The target, an acetoacetate decarboxylase from Pseudomonadota, had this sequence: MPVHFGPRPTSPRSSGWYRDVTSMTLSFLTDAEHVAQYLPQPYSVAEVPVVRITYACNRDVDWLAGHGYNLVSVSVAAKFQGERDQLEGNYCLVMWEDLADPILTGRELQGIPKLFASIDEHQIDDGRWSTRAHHFNHTFLEMRVSGLRAPTAEEIAASEAAREGRDHPMAWRCLPGISGFGVVSSQFTTFPSENIIEEAWVGEGQVTWQQQSWEQNPTQCHIINALADLPVVQWLPAVVARGSTNLIVMERLPREIG

The starting design, a minibinder of 89 residues, had this sequence: MFETIKKYSENEEAFEIAEEAYDEYIEERPDSDPATQFAMQQAGQMLTTAFLMPSEGLFKRMLEYLQNEKVLEVIEEFLEFLEEYEEKR

Folding the sequences together gives this model.
């Protein structure tokens, strides 16, 4: 928005569909006590404290008239235990995007902690996948996947069983006061999506963070450095997938949870 | 410092007291110079985050990134003010 120009125009193409999504998800187990410090109450770390780092190459996006953008998100397996809602899923710690339109929309409407970064489209060299995120001309994250193979039927079944009813994406929509101490609004949110996976491969992932000084990145260094300091107890298999995503599922719209 | 933050972040009523105290802290200092006024605004924003995420580890990290002595002074002064404010209200 700005709201004072009225509502965003609509078109028959204005849908939640992302028609061509390529993703690379690198996962690891972390120390639950360590990562718990980043979760506001009533969120808590899940029994199995998985951190997921996801690169997505979004193309042919309907609400963007066929344009696209890249993102890198970091989430941790979490539970929400409120008075009305008890959910299991992933708490979004940060989501970098390289286009302002989805950053502004996601922050304002769902409270997704979106930030700007330049994110290279993935490169594939002899079956090895890689990408970089950078800001102010300083690379802060590299992601690599190698050894890709088709998943077994057993791996597919295990993945689906692990996700059943435990894959709610969750965030914190927090708008601080205009001129000092205080909060104007604070809500916890869930923002479900429908993901159609046409192809998937499993491999080994490597994540490299580069710690940043204030001079290199004054608005994000504290986030980058905190994520770089997450303990890696055990790497889990990496997943590369291609398919599509719908962000508007009428039976499961984004909502406040409490 | 952190114990005061923890105390006044326990529930909505406690946080409202901290908000009232901060407004009064500012109102008592109308003649502050521009650098101090900027520091009070920055301290307020940092304190908001600290009260919303009452974690000793996060608070220590916030202070590690804090290079402005005036902002630190305001944080310390306000937390002392808050400790006494409830008795005076």
């Amino acid at each position: 928005m700005p709201v004072h120009f009225g509502p965003r125009p609509t078109s028959p193409r204005s849908s939640g569909w992302y028609r061509d999504v390529t993703s690379m998800t690198l996962s690891f187990l972390t120390d639950a006590e360590h990562v718990a410090q980043y979760l506001p109450q009533p969120y808590s770390v899940a029994e199995v404290p998985v951190v997921r780092i996801t690169y997505a190459c979004n193309r042919d996006v309907d609400w963007l008239a066929g344009h696209g953008y890249n993102l890198v998100s970091v989430s941790v397996a979490a539970k929400f235990q409120g008075e009305r809602d008890q959910l299991e899923g992933n708490y979004c710690l940060v989501m970098w995007e390289d286009l302002a339109d989805p950053i502004l929309t996601g922050r304002e409407l769902q409270g997704i902690p979106k930030l700007f970064a330049s994110i290279d489209e993935h490169q594939i060299d002899d079956g090895r996948w890689s990408t970089r995120a950078h800001h102010f001309n300083h690379t802060f994250l590299e992601m690599r996947v190698s050894g890709l193979r088709a998943p077994t039927a057993e791996e597919i079944a295990a993945s689906e069983a692990a996700r059943e009813g435990r894959d709610h994406p969750m965030a914190w929509r927090c708008l601080p006061g205009i001129s000092g101490f205080g909060v104007v609004s604070s809500q916890f949110t869930t923002f479900p999506s429908e993901n159609i996976i046409e192809e998937a491969w499993v491999g080994e992932g490597q994540v490299t963070w580069q710690q940043q000084s204030w001079e290199q990145n004054p608005t994000q260094c504290h986030i980058i450095n905190a994520l770089a300091d997450l303990p890696v107890v055990q790497w889990l298999p990496a997943v590369v997938a291609r398919g599509s995503t719908n962000l508007i599922v009428m039976e499961r719209l984004p909502r406040e949870i409490g | 410092m952190f114990e005061t933050i923890k105390k006044y972040s326990e529930n909505e009523e406690a946080f409202e007291i901290a908000e009232e105290a901060y407004d009064e802290y500012i109102e008592e200092r109308p003649d502050s110079d521009p650098a101090t006024q900027f520091a009070m605004q920055q301290a307020g924003q940092m304190l908001t985050t600290a009260f919303l995420m009452p974690s000793e580890g996060l608070f220590k990290r916030m202070l590690e990134y804090l290079q402005n002595e005036k902002v630190l002074e305001v944080i310390e002064e306000f937390l002392e003010f808050l400790e006494e404010y409830e008795e005076k209200r």

All structures and outcomes described here came from computation, with no affinity measured.

The site had two main parts. In the first, a target loop running from S179 to V183 presented F181 to the binder's second and third helices, where F15, A18, E19, Y22, L47 and F51 gathered around it. In the second, the binder's M53 lay against the target's Y38, L39, P40 and W172, while L58, R61 and Y65 of the binder's fourth helix met the target's Y38, H222 and N225. Each mutant was compared with the reference, the best design up to that point.

## Mutant 1: positions 52 and 65

When introduced together, L to F at position 52 and Y to H at position 65 had no clear effect on predicted binding. At the end of the binder's third helix, F52 touched the target's W172 and V183, as leucine had. In the fourth helix, H65 stayed against the target's H222 but lost the tyrosine's hydrogen bond to N225. New contacts from the binder's Q45, S55 and L58 may have offset that loss. The starting design remained the reference.

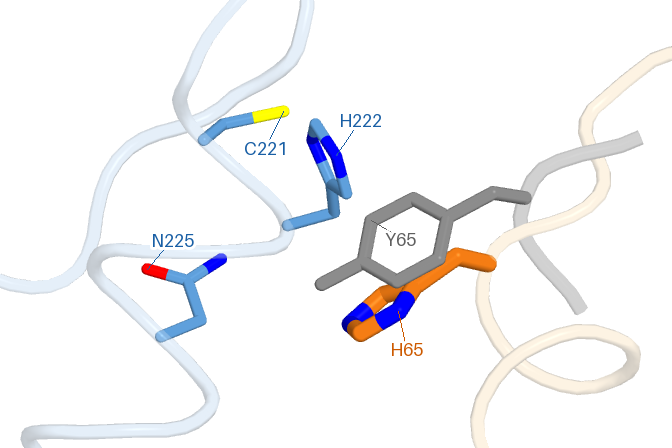
Y to H at position 65 near the target's C221, H222 and N225, with the old side chain gray, the new one orange and target residues blue. The close-ups each come from a single predicted structure, whose polar contacts are dashed; only those that persist from model to model count as bonds in the text.

## Mutant 2: positions 45 and 48

With Q to N at position 45 and T to H at position 48, predicted binding moved downward. Both lay in the third helix, where residue 45 only grazed the target loop in either form. H48 kept the threonine's hydrogen bond to the backbone of the target's G182, but leaned on P176 and F181 instead of G182. The binder's F15 and A18 lost contact with F181, suggesting that the larger ring disturbed the loop's fit, although neither mutation was tested alone. Both were dropped.

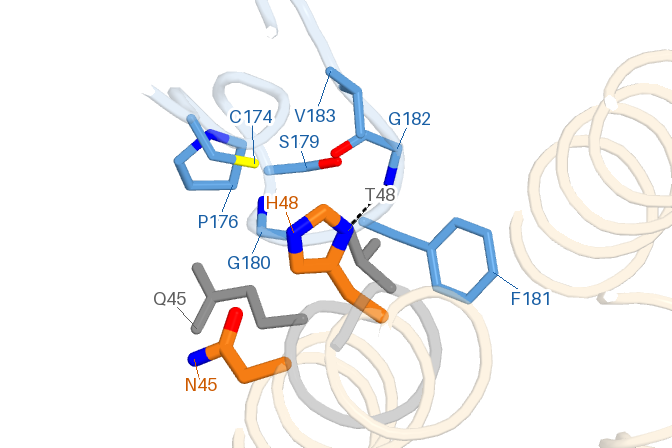
T to H at position 48 and Q to N at position 45, with the target's C174, P176 and S179 to V183.

## Mutant 3: positions 19 and 51

What E to S at position 19 and F to L at position 51 produced was tighter predicted binding. Both smaller side chains still touched the target's F181, from the second and third helices respectively. The binder's A18 lost that contact, while Q45 settled against the target's G180 and the backbone of L58 formed a hydrogen bond to the target's Q37. Less bulk or less charge beside the nonpolar ring may have helped, but the two contributions could not be separated. This mutant became the reference.

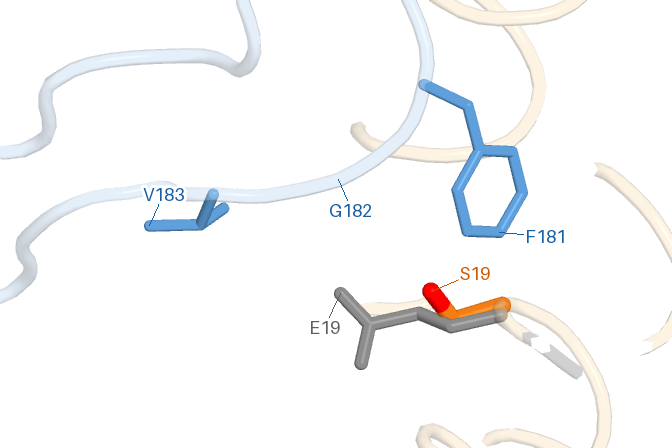
E to S at position 19 beside the target's F181, G182 and V183.

## Mutant 4: position 15

The substitution of F to Y at position 15 enhanced the predicted affinity. In the second helix, phenylalanine had touched the target's F181 and G182, whereas tyrosine touched only F181. The added hydroxyl could suit a partly exposed position, but it formed no steady hydrogen bond to the target, so the contacts did not explain the gain. Y15 was carried forward.

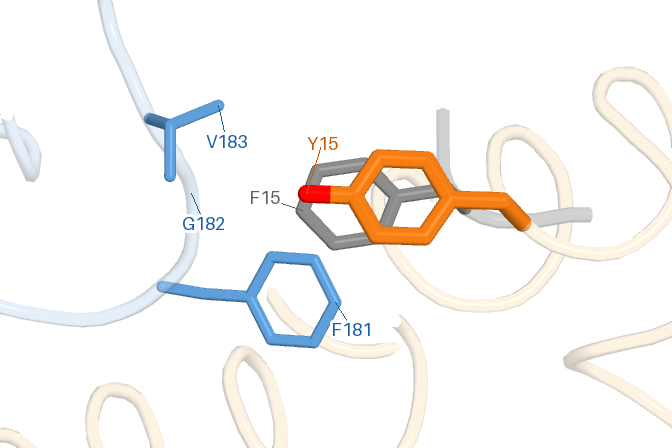
F to Y at position 15 beside the target's F181, G182 and V183.

## Mutant 5: positions 51 and 53

Bearing L to F at position 51 and M to R at position 53, the binder was predicted to bind far less strongly. The complex could no longer be modelled with confidence, so the new contacts were unknown. F51 had been accommodated beside the target's F181 in the starting design, which made R53 the likelier cause. It put a charge on the binder loop where methionine had covered the target's largely nonpolar Y38, L39, P40 and W172. Neither mutation was kept.

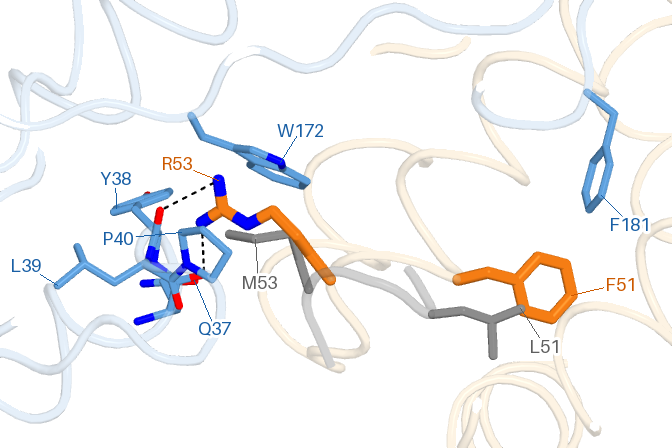
M to R at position 53 and L to F at position 51, with the target's Q37 to P40, W172 and F181.

## Mutant 6: positions 8 and 66

Introduced as a pair, Y to F at position 8 and L to V at position 66 improved predicted binding. Position 8 lay in the first helix and position 66 just beyond the fourth, and neither made lasting contact with the target before or after. An effect on the binder's own packing was possible, but the interface offered no explanation. Both mutations entered the reference.

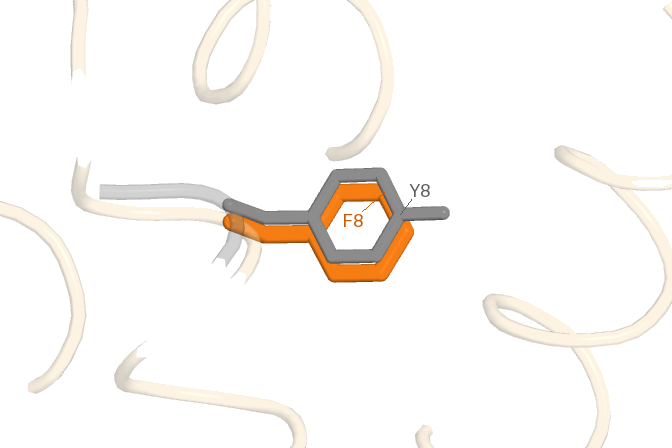
Y to F at position 8, with no target residue near enough to be drawn.

## Mutant 7: positions 19 and 57

For S to R at position 19 with G to A at position 57, predicted binding showed no clear shift. R19 rested on the target's F181, as serine and glutamate had, so this position seemed to accept varied sizes and charges. At the start of the fourth helix, A57 merely brushed the target's Q37, like glycine before it. The binder's R61 lost its hydrogen bond to the backbone of the target's N225 without evident cost. The reference stood.

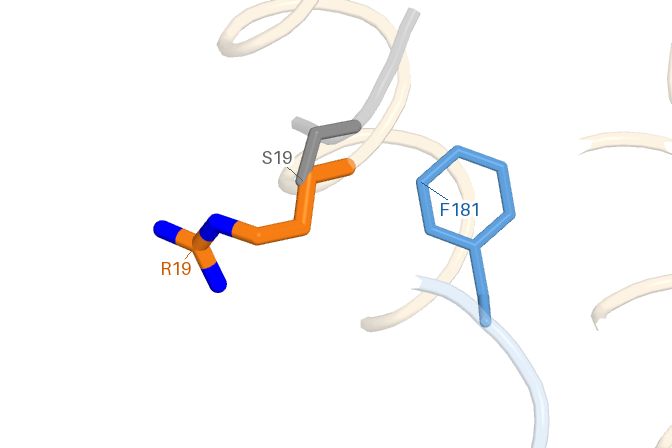
S to R at position 19 beside the target's F181.

## Mutant 8: position 65

Y to H at position 65, this time alone, produced weaker predicted binding. Histidine preserved the contacts with the target's C221 and H222 but again lacked the hydrogen bond to N225, probably because it was too short. The binder's Y15 and A18 gained contacts with the target loop, which did not make up the difference. The same mutation had passed without penalty in mutant 1, so its cost apparently depended on the accompanying sequence. Tyrosine was retained.

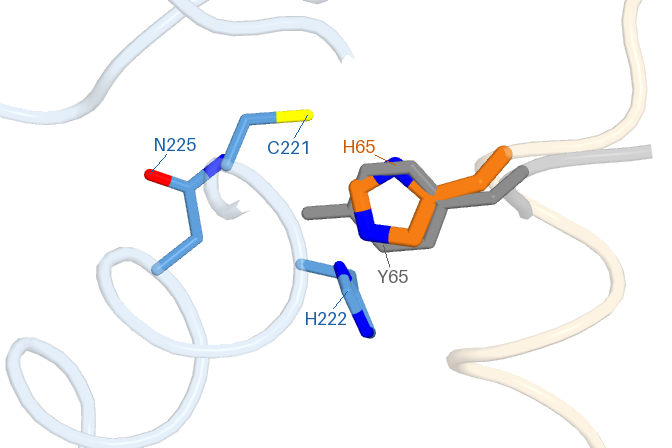
Y to H at position 65 beside the target's C221, H222 and N225.

## Mutant 9: positions 18 and 22

The combination of A to P at position 18 and Y to R at position 22 greatly reduced the predicted affinity. P18, like alanine, hardly reached the target's F181, while R22 kept the tyrosine's contact with that ring and added a hydrogen bond to the target's S179. However, the binder's Y15, S19 and L47 all lost contact with F181, despite new contacts nearby. Proline lacks the backbone NH that a helix needs and may have distorted the second helix, though losing the aromatic ring at position 22 could also have opened the pocket. Both mutations were discarded.

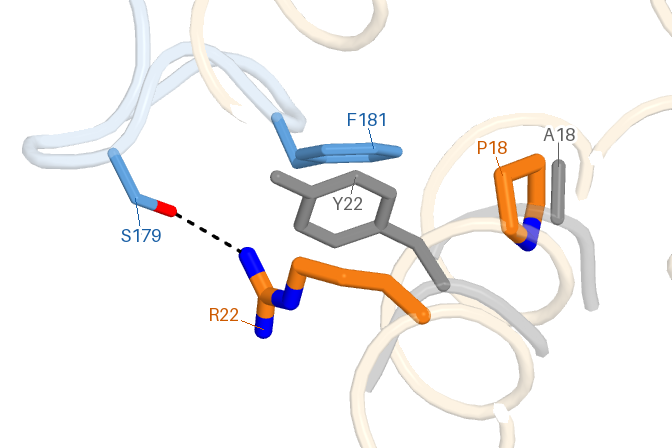
Y to R at position 22 and A to P at position 18, with the old binder laid onto the new pose and the target's S179 and F181 drawn.

## Mutant 10: position 53

Bearing M to S at position 53, the binder was expected to bind less strongly. Methionine had spanned the target's Y38, L39, P40 and W172, whereas serine reached only P40. Together with mutant 5, this suggested that the patch called for a side chain both long and nonpolar. M53 stayed.

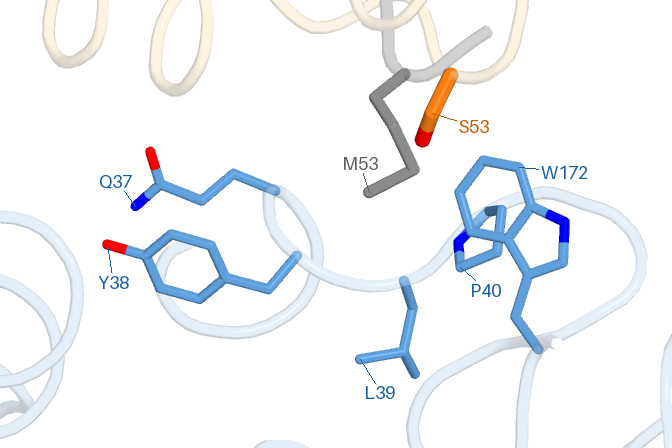
M to S at position 53, with the target's Q37 to P40 and W172.

## Mutant 11: positions 44 and 61

When introduced into the reference, G to D at position 44 and R to S at position 61 severely impaired predicted binding, leaving no reliable model of the complex. R61 had lain against the target's Y38, A226 and D229, with hydrogen bonds to Y38 and the N225 backbone and a salt bridge to D229. Serine had neither the reach nor the charge to replace it. Aspartate, meanwhile, added bulk and charge where G44 of the third helix had skimmed the target's G180 and F181. Either could have been responsible, and neither was kept.

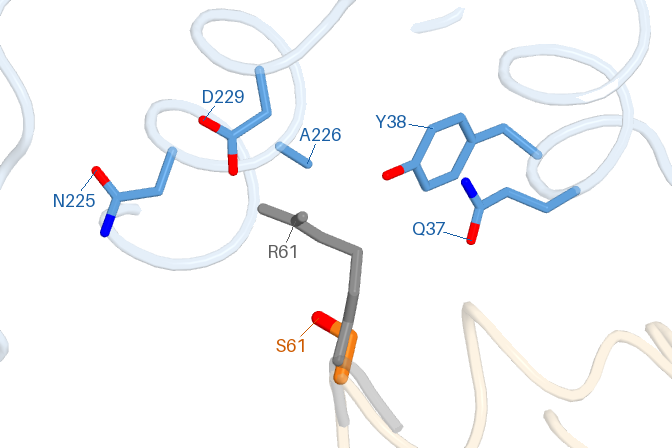
R to S at position 61, with the target's Q37, Y38, N225, A226 and D229.

## Mutant 12: position 58

With L to R at position 58, predicted binding fell sharply. Arginine kept both the backbone hydrogen bond to the target's Q37 and the contact with Y38. The binder's neighbouring R61, however, lost its packing against Y38 and its bond to the N225 backbone, and L47 left the target's F181. A charged side chain probably covered Y38 less well than leucine and unsettled its surroundings. The reference was unchanged.

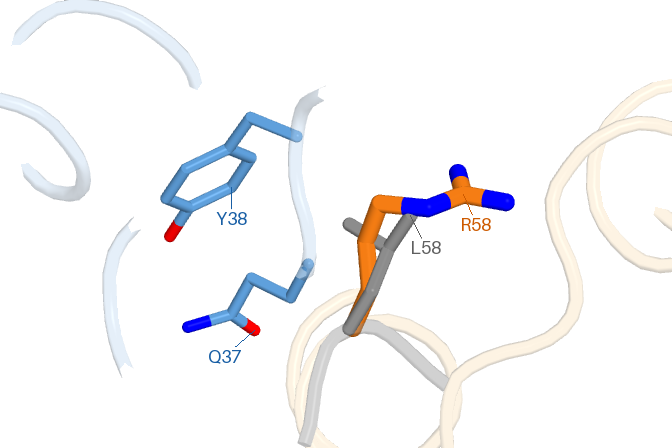
L to R at position 58 beside the target's Q37 and Y38.

## Mutant 13: position 58

What L to Q at position 58 produced was much weaker predicted binding. The contacts with the target's Q37 and Y38 again survived, and the binder's R61 again lost its bond to the N225 backbone. The binder's Y15 also left F181, although Q45 gained a backbone hydrogen bond to the target's G180. Since glutamine is neutral, charge alone could not explain both results at this position, and the loss of leucine's branched, nonpolar surface was the likelier common cause. L58 was retained.

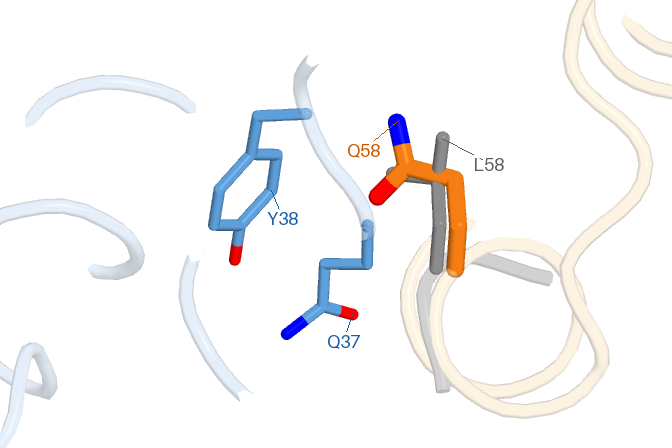
L to Q at position 58 beside the target's Q37 and Y38.

## Mutant 14: positions 45 and 55

The substitutions Q to Y at position 45 and S to L at position 55 greatly reduced the predicted affinity, and no dependable binding arrangement emerged. Q45 had rested on the target's G180, and S55, in the binder loop after the third helix, on the target's Q37. Both replacements were bulkier and less polar and might have crowded these close approaches, but their effects could not be told apart. Both were dropped.

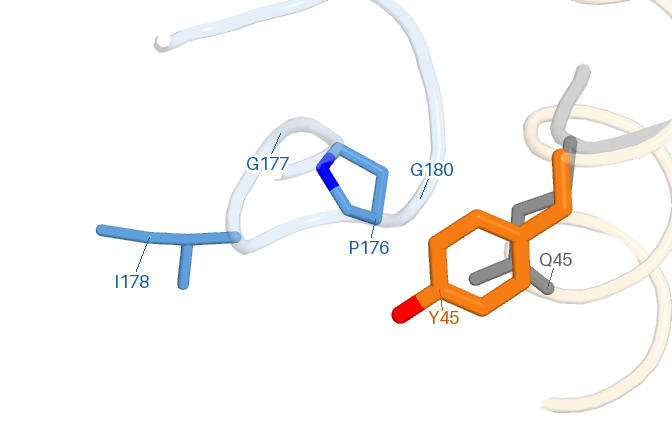
Q to Y at position 45, with the target's P176, G177, I178 and G180.

## The resulting design

The best design overall was mutant 6, which was predicted to bind far better than the start and had a confidently modelled interface. It carried Y to F at position 8, F to Y at position 15, E to S at position 19, F to L at position 51 and L to V at position 66.

Its sequence was: MFETIKKFSENEEAYEIASEAYDEYIEERPDSDPATQFAMQQAGQMLTTALLMPSEGLFKRMLEYVQNEKVLEVIEEFLEFLEEYEEKR

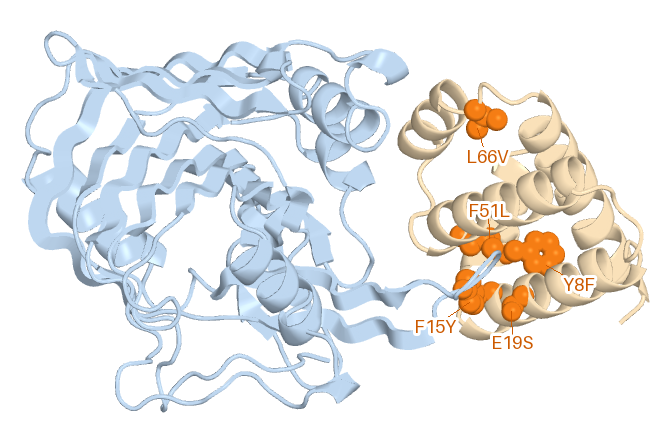
The whole final complex, with the target pale blue, the binder pale orange and the side chains that differ from the start as orange spheres.

## What the predictions favored

The predictions favored a binder that enclosed the target's F181 with aromatic and aliphatic side chains, here Y15, Y22, L47 and L51. Tyrosine outperformed phenylalanine at position 15, while position 19 was permissive. Along the same target loop, the best design kept G44, Q45 and T48, the last hydrogen-bonded to the backbone of the target's G182.

Around the target's Y38, the clearest preferences were for long, nonpolar methionine at binder position 53 and leucine at position 58. Beside them, R61 supplied a positive charge for the target's D229, and Y65 had the reach to hydrogen-bond to the target's N225.

The changes to avoid were polar or charged residues at positions 53 and 58 and, depending on background, histidine at position 65. Proline in the second helix, loss of Y22 or R61, and added bulk at positions 44, 45, 48 or 55 were also disfavored, though only as parts of double mutants.